# Editing a minibinder against an HsdR N-terminal domain-containing protein

The target is a type I restriction enzyme HsdR N-terminal domain-containing protein from a Calditrichota bacterium.

Target sequence: MPELSIPIYDFKFDTTSGKPRIFDRLRRKYVALTPEEWVRQNFVQYLVQVLDYPRGLMQIEASITVYNFSRRCDAVLFDRSLQPRMIIECKAPDVTLNERTFEQIAVYNAALKARYLTVTNGRTHYCCRIDYDNQTYKFLPAIPQYNDLEI

Starting binder sequence: MKKEERFEKHVSEILKLLFKFAEKLKEAEEEGDEEKMKKLFERYVKEIRSLAEELIKEKEEEE

This is the structural model for those sequences.
Amino acid sequence: MPELSIPIYDFKFDTTSGKPRIFDRLRRKYVALTPEEWVRQNFVQYLVQVLDYPRGLMQIEASITVYNFSRRCDAVLFDRSLQPRMIIECKAPDVTLNERTFEQIAVYNAALKARYLTVTNGRTHYCCRIDYDNQTYKFLPAIPQYNDLEI
Amino acid sequence: MKKEERFEKHVSEILKLLFKFAEKLKEAEEEGDEEKMKKLFERYVKEIRSLAEELIKEKEEEE
């Protein structure tokens, strides 16, 4: 597994089927272990365990529908009204994050208005806070602690 | 221009397009015209993807 810039967490693995699988703690099932899945699993645990994001408000591979168009987002943090607060896109560690990566996460936000957009490949992370009322944005120097997220 | 500053500038262009279409979608929603909202969203998806591809090309040509 490529080295990540975040802590590596303990997971259960299943290697008996010829293709390795990793146990997803949120979905409570084994899923195929790919480089992208490795990033997704460790990044979500980083948010939950280090930054105190509530597990019960996090969803991996969330289906989001906008005007009858559906997208599966890699991970989503919901607010307590079950509206998306942060949308997260994960890429494999050797994938360079670029404008297409950000476009993929931003496309649905014109309607969803999630306040935070996060992209990561497990080595580099970008987190952008968006103020829809003032039409402003700010790249954050680090992914915020849960208690520092703006409502 | 440094690579990090260019990326952030490119993301800002993408976000400006997002704000423009968010305003148009809000106007169509106030009119109650769901078919207009779908068509605006379809156009926005194409426009933002095209912009992202253009920005990637500009970065590659400057290298």

All structures and changes in binding described here were predicted computationally, and none was checked by experiment.

## L55F

Binder L55, in helix 2, rested against target E99 and was replaced with phenylalanine. The edit was predicted to weaken binding, so the starting design remained the current lead. F55 still met E99, and binder F21 and V45 gained contacts, but binder L18 lost target A106 and N109. The larger ring may have shifted how the helices sat.

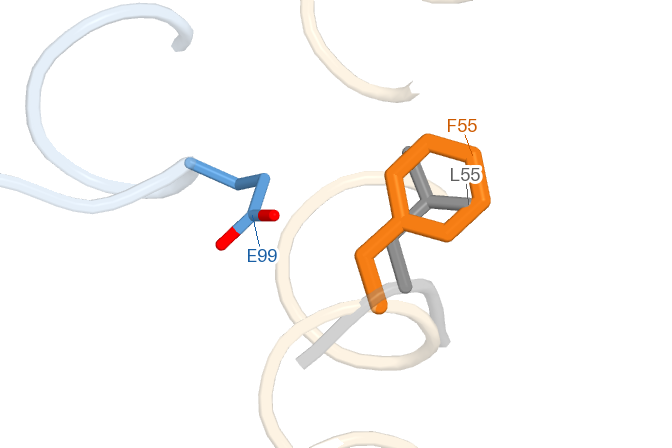
L55F beside target E99, with the old side chain in gray, the new one in orange and target residues in blue. Each close-up shows one of several predicted models, with close polar atoms joined by dashes; only those that persist from model to model count as bonds in the text.

## K38L, F41W and L55K

This variant changed three residues in binder helix 2. K38 had skimmed target Y67, N68 and F69, F41 had nestled among V66, Y67, F69 and Y108, and L55 had touched E99. The combination was predicted to be damaging. It could not be placed reliably on the target. Tryptophan may have crowded the aromatic patch, but no single edit could be blamed.

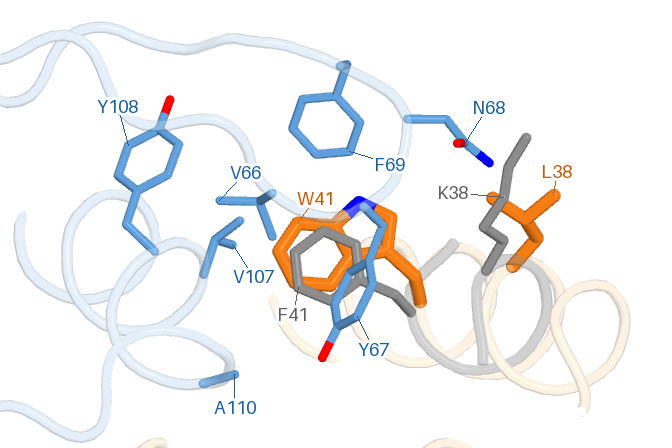
F41W and K38L near target V66, Y67, N68, F69 and Y108.

## A52D

Binder A52, in helix 2, lay against target E99 and E103. With aspartate there, the variant was expected to be a weaker binder, and its position on the target was uncertain. A carboxylate placed beside these glutamates would probably be repelled by them.

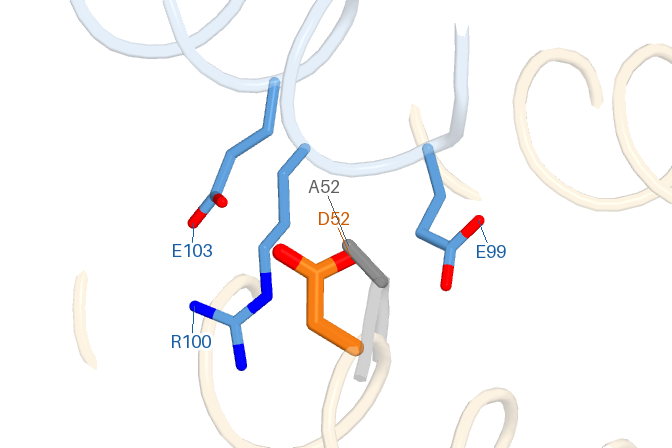
A52D with target E99, R100 and E103.

## F41L

Leucine replaced binder F41, whose ring contacted target V66, Y67, F69 and Y108. The edit was predicted to be tolerated, with no clear gain, and was not kept. L41 retained only F69, and binder S12 lost its hydrogen bond to target Y137. A smaller hydrophobic side chain apparently sufficed here.

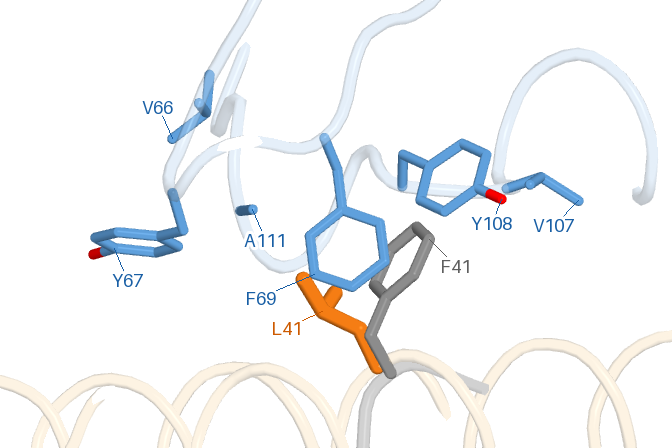
F41L among target V66, Y67, F69 and Y108.

## F41R

The same binder phenylalanine, set in the target's V66, Y67, F69 and Y108 patch, became arginine. This variant was a poorer predicted binder, and no dependable binding arrangement emerged. Since leucine had been accepted, the likely problem was burying a long, charged group against a largely nonpolar surface.

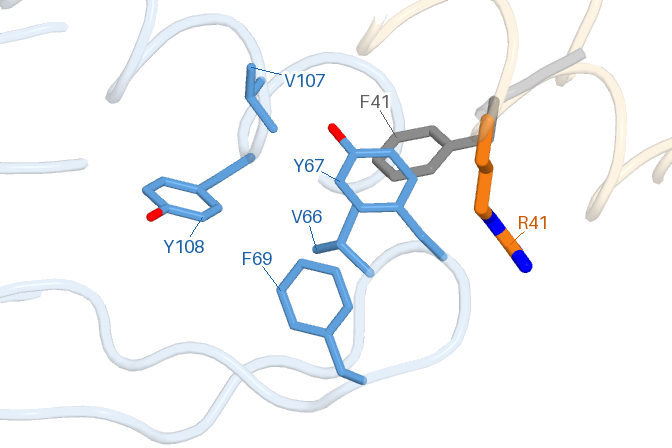
F41R among target V66, Y67, F69 and Y108.

## E23I

Binder E23, in helix 1, formed a hydrogen bond with target Q135 and was changed to isoleucine. Predicted binding was about the same, and the current lead stood. I23 could not make that bond and only grazed Q135, suggesting that the bond contributed little.

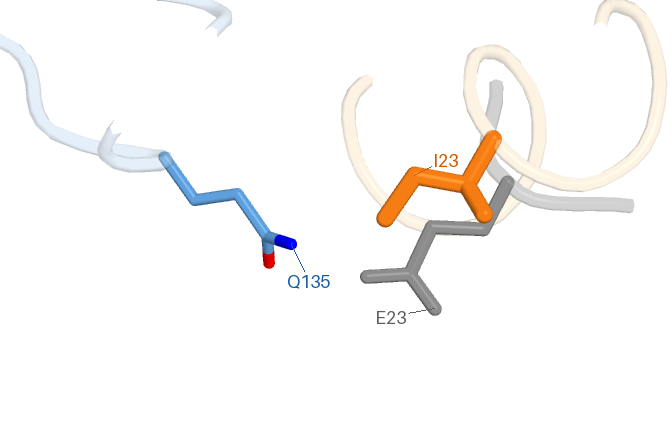
E23I next to target Q135.

## S12K

Lysine replaced binder S12, a helix 1 residue that touched and hydrogen-bonded to target Y137. The edit was predicted to be neutral and was set aside. K12 lay against Y137 without the bond. Either its long carbon chain compensated or the serine hydroxyl had mattered little.

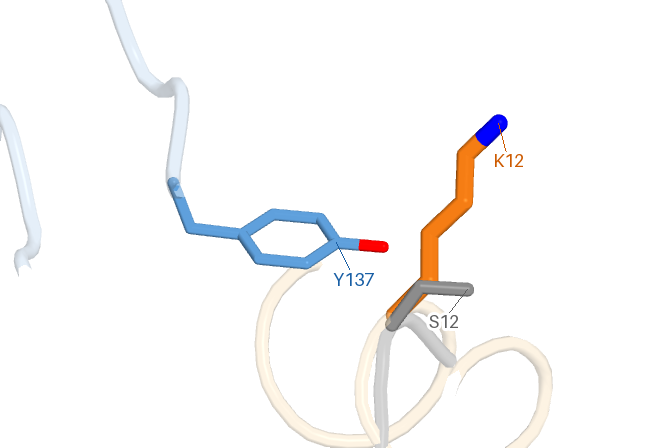
S12K next to target Y137.

## E42L

Binder E42, in helix 2, leaned on target F69 and was changed to leucine. The variant was expected to bind about as well as the current lead, which stayed in place. L42 kept the F69 contact, while binder L18 lost target A106, N109 and Y132. Any benefit from a more hydrophobic partner for F69 may have been offset by those losses.

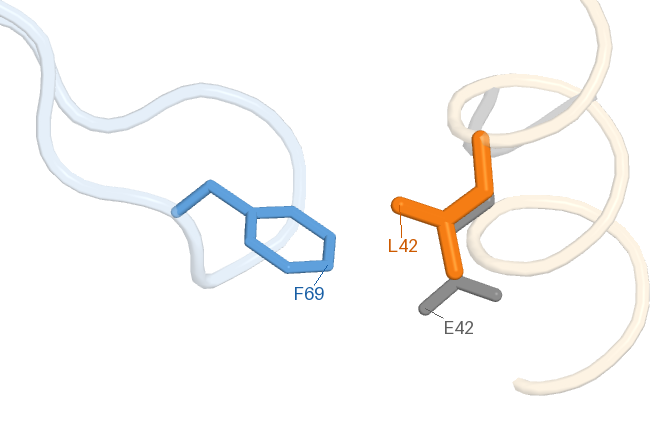
E42L against target F69.

## E8K

Binder E8, early in helix 1, lay against target F139. Lysine reversed its charge. The edit was predicted to be advantageous, and this variant became the current lead. K8 also lay against F139, so the contacts alone did not explain the gain. A long, positively charged side chain may suit the aromatic ring better than a carboxylate does.

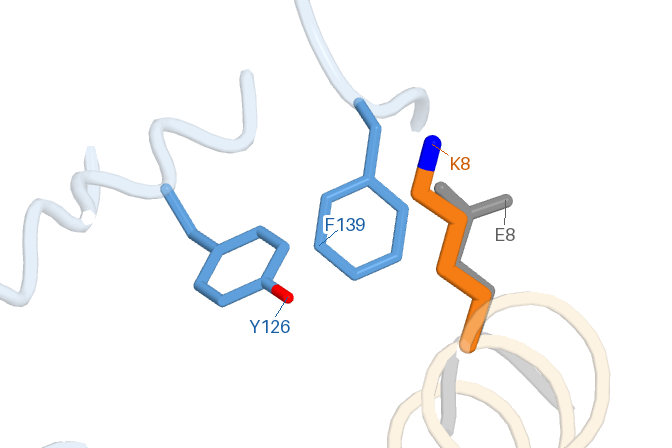
E8K with target Y126 and F139.

## F7D

In the current lead, binder F7 in helix 1 sat among target N98, E99, F102 and Y126. Replacing it with aspartate was predicted to weaken binding severely. The variant found no convincing position on the target. The edit removed a large hydrophobic surface and put negative charge near E99, and either could have contributed.

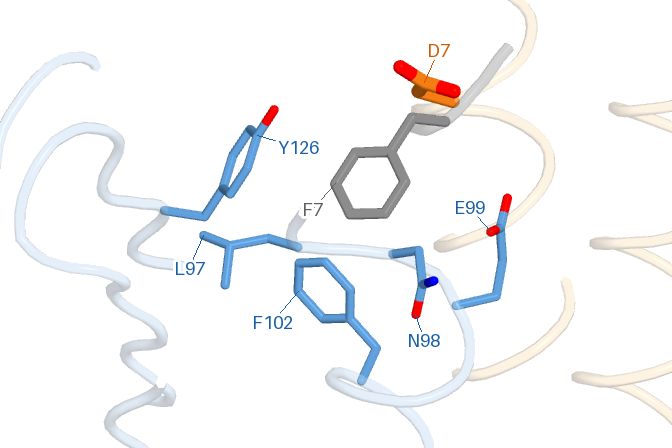
F7D among target L97, N98, E99, F102 and Y126.

## K8D

Binder K8, in contact with target F139, became aspartate. The result was a poorer predicted binder, so lysine stayed. D8 still touched F139 and gained a backbone hydrogen bond with Y137. However, binder S12 lost its bond to Y137, and binder E53 lost a salt bridge with target R100. A short, acidic side chain was probably a less suitable partner for F139.

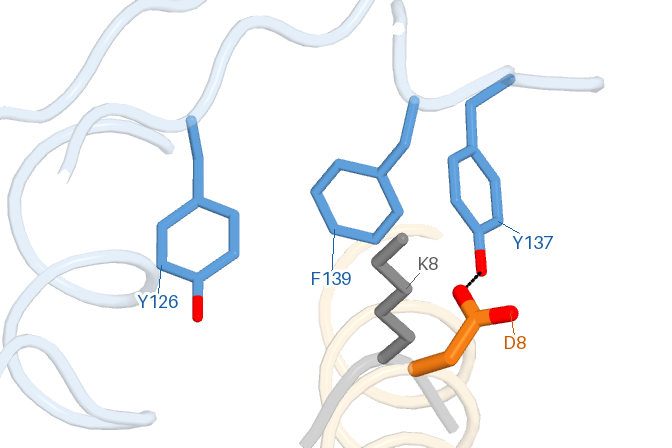
K8D with target Y126, Y137 and F139.

## E4F, M37F and F41V

This variant changed binder E4, which brushed target Y126, along with M37, which met Y67, and F41, which contacted V66, Y67, F69 and V107. Together the edits were predicted to be tolerated, but they did not displace the current lead.

F4 settled against Y126, F37 stayed on Y67, and V41 kept only F69. Binder F7 reached target F139, while binder L25 traded target Y67 for A111. Gains and losses may have cancelled, though the result agreed with position 41 accepting smaller hydrophobic residues.

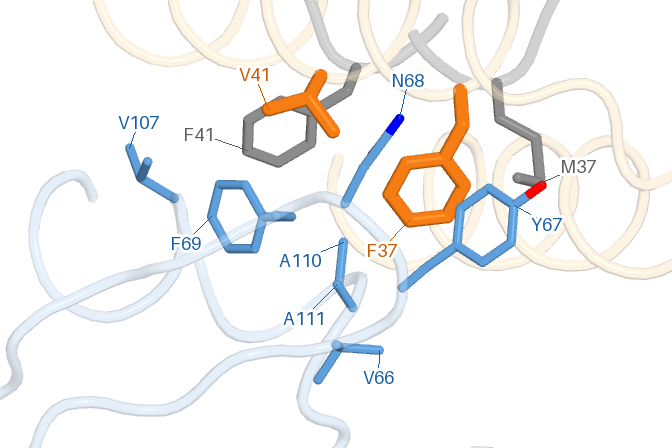
F41V and M37F near target V66, Y67, F69 and V107.

## F19L

Binder F19, in helix 1, contacted target I130, Y132, Q135 and T136. Changing it to leucine was predicted to strengthen binding, and the variant became the current lead, retaining K8.

L19 kept all those partners and added a backbone hydrogen bond with Q135. Nearby, binder L15 reached target C128, K16 reached Y137 and A22 reached Y132. The smaller side chain probably let helix 1 sit closer to the target, outweighing the loss of the E23 bond to Q135 and the E53 salt bridge with R100.

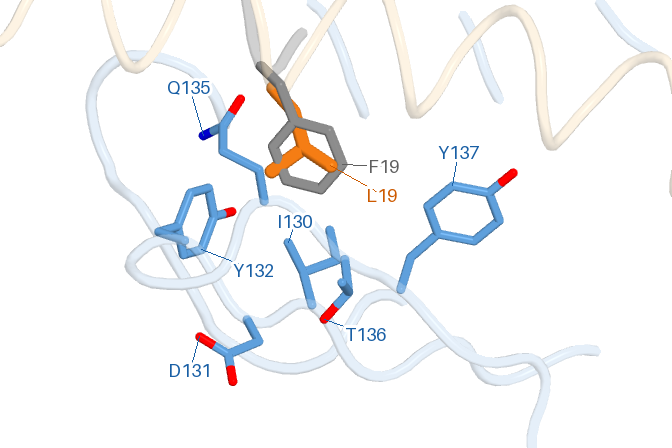
F19L with target I130, Y132, Q135, T136 and Y137.

## S12G, L18M and M37A

These edits altered binder S12, which hydrogen-bonded to target Y137, L18, which touched A106, N109 and Y132, and M37, which lay on Y67. The variant was expected to be a stronger binder, and all three edits passed into the current lead.

G12 made only slight contact with Y137, and A37 still met Y67. M18 kept A106 and N109, gave up Y132, and reached A110, L117 and I130. Elsewhere, binder L15 gained target I130, L25 gained A111, and E29 formed a hydrogen bond with Y67. Flexible methionine may have filled the space between the target's helix and strands more fully, while the smaller residues allowed a closer approach. Their separate contributions remained unknown.

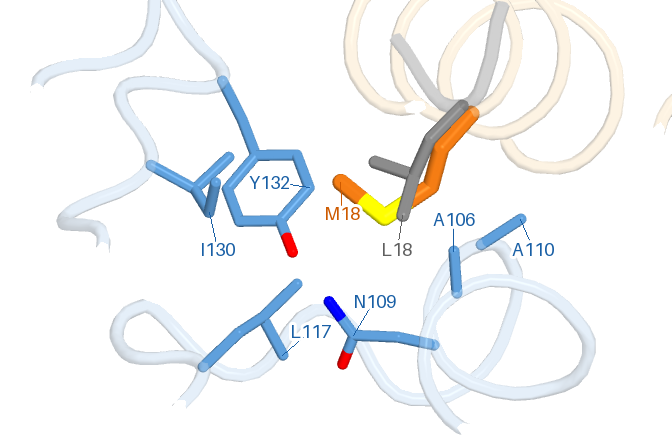
L18M with target A106, N109, A110, L117, I130 and Y132.

## V45K

Binder V45, in helix 2, sat just within reach of target V107 and was changed to lysine. Predicted binding was essentially unchanged, and valine was retained. K45 extended across F69 and V107. The cost of bringing a charge near these nonpolar residues may have balanced the added contact.

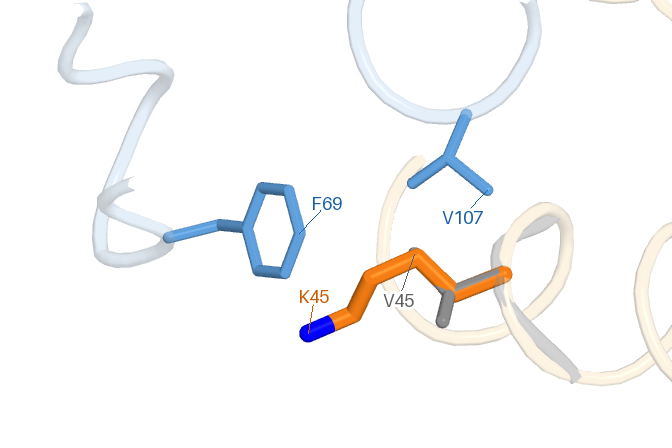
V45K with target F69 and V107.

## K8E, L19M and E29Y

This variant changed binder K8, which touched target Y126 and F139, L19, which contacted I130, Y132, Q135 and T136, and E29, which hydrogen-bonded to Y67. The set was predicted to be neutral and was not adopted.

E8 kept only F139. M19 preserved leucine's contacts, including the backbone bond, and added Y137. Y29 lay against Y67 without a hydrogen bond. Binder E4, I14 and M18 gained contacts, while F7, A37 and F41 lost some. Either the other edits masked the loss of lysine, or its advantage depended on the surrounding sequence.

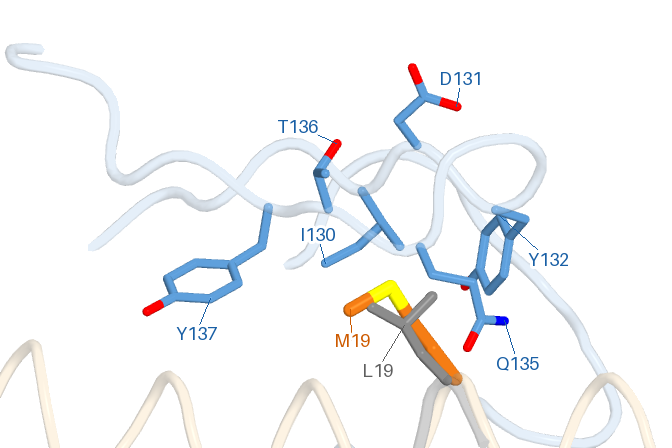
L19M with target I130, Y132, Q135, T136 and Y137.

## K16N

Binder K16, in helix 1, rested on target Y137 and became asparagine. The edit was predicted to be tolerated without improving on the current lead. The shorter N16 hardly reached Y137, so this contact appeared dispensable.

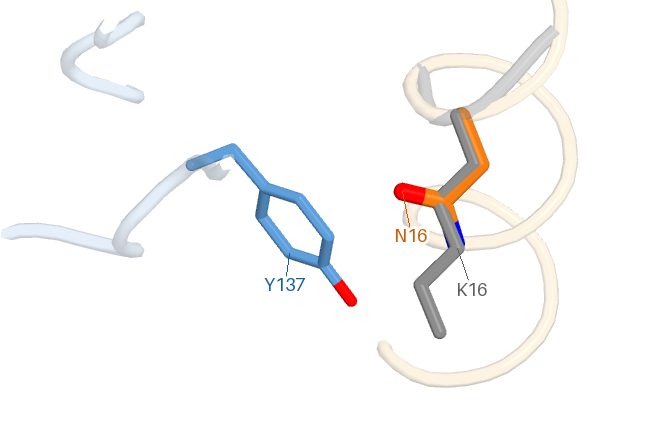
K16N next to target Y137.

## E42L

Binder E42, still against target F69, was changed to leucine in the current lead. The variant was expected to be neither a stronger nor a weaker binder, and glutamate stayed. L42 kept F69, this time with no losses elsewhere. Extra hydrophobicity at this position therefore seemed to offer little in itself.

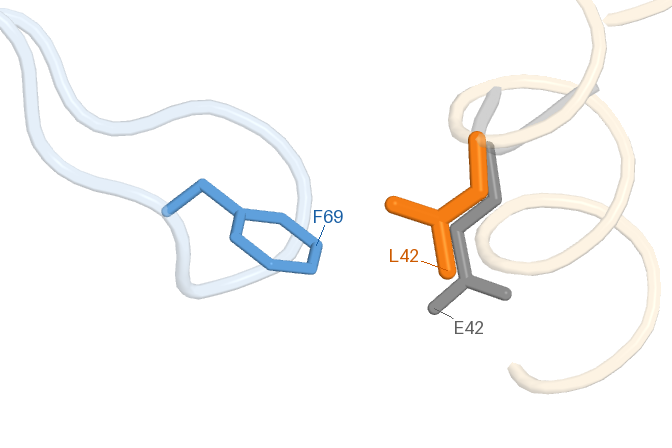
E42L against target F69.

## V11I

Binder V11, in helix 1, contacted target F102 and F139 and was enlarged to isoleucine. The edit made no clear difference to predicted binding and was not kept. I11 held both rings and reached E99, while binder E4 gained contact and a hydrogen bond with target Y126. The site seemed to have room for the extra carbon without needing it.

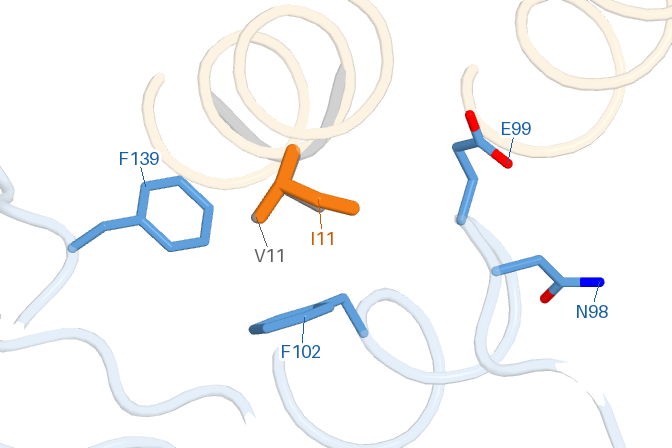
V11I with target N98, E99, F102 and F139.

## The final design

The best design carried E8K, S12G, L18M, F19L and M37A. It was a far better predicted binder than the starting design, and its interface was modelled with confidence.

Final binder sequence: MKKEERFKKHVGEILKLMLKFAEKLKEAEEEGDEEKAKKLFERYVKEIRSLAEELIKEKEEEE

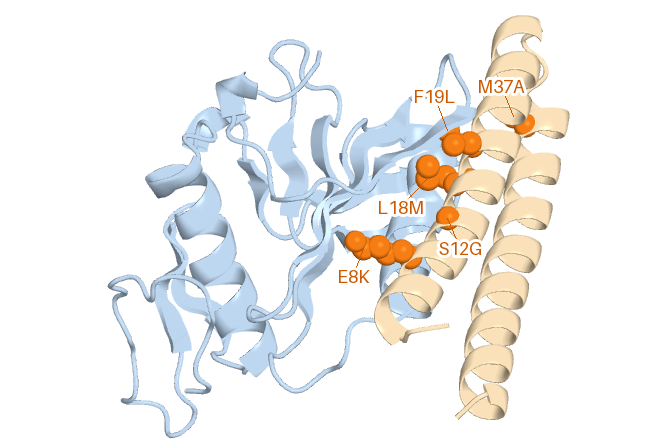
The final complex, with the target in pale blue, the binder in pale orange and side chains that differ from the start as orange spheres.

## What this target wants from a binder

The predictions favored a hydrophobic face on binder helix 1. F7, the position with the largest predicted loss on editing, covered target L97, N98, E99, F102 and Y126. Valine or isoleucine at 11 met F102 and F139, and L15 covered C128, I130 and Y137. Leucine was preferred to phenylalanine at 19, beside I130 and Y132. Methionine at 18 was favored together with small residues at 12 and 37. At position 8, against F139, lysine beat both acidic residues in single edits.

On binder helix 2, the predictions favored a hydrophobic residue at 41, facing the target's Y67 and F69 patch, where phenylalanine and leucine were comparable. They also favored keeping A52 beside target E103 and leucine over phenylalanine at 55. Binder H10 and K59 made polar contacts with target E99, and Y44 bonded to the backbone of A106, but these residues were never varied.

The edits to avoid, according to the predictions, were aspartate at binder positions 7, 8 and 52, and arginine at 41. Positions 12, 16, 23, 42 and 45 accepted single substitutions with little predicted effect, and added contacts alone did not reliably improve predicted binding.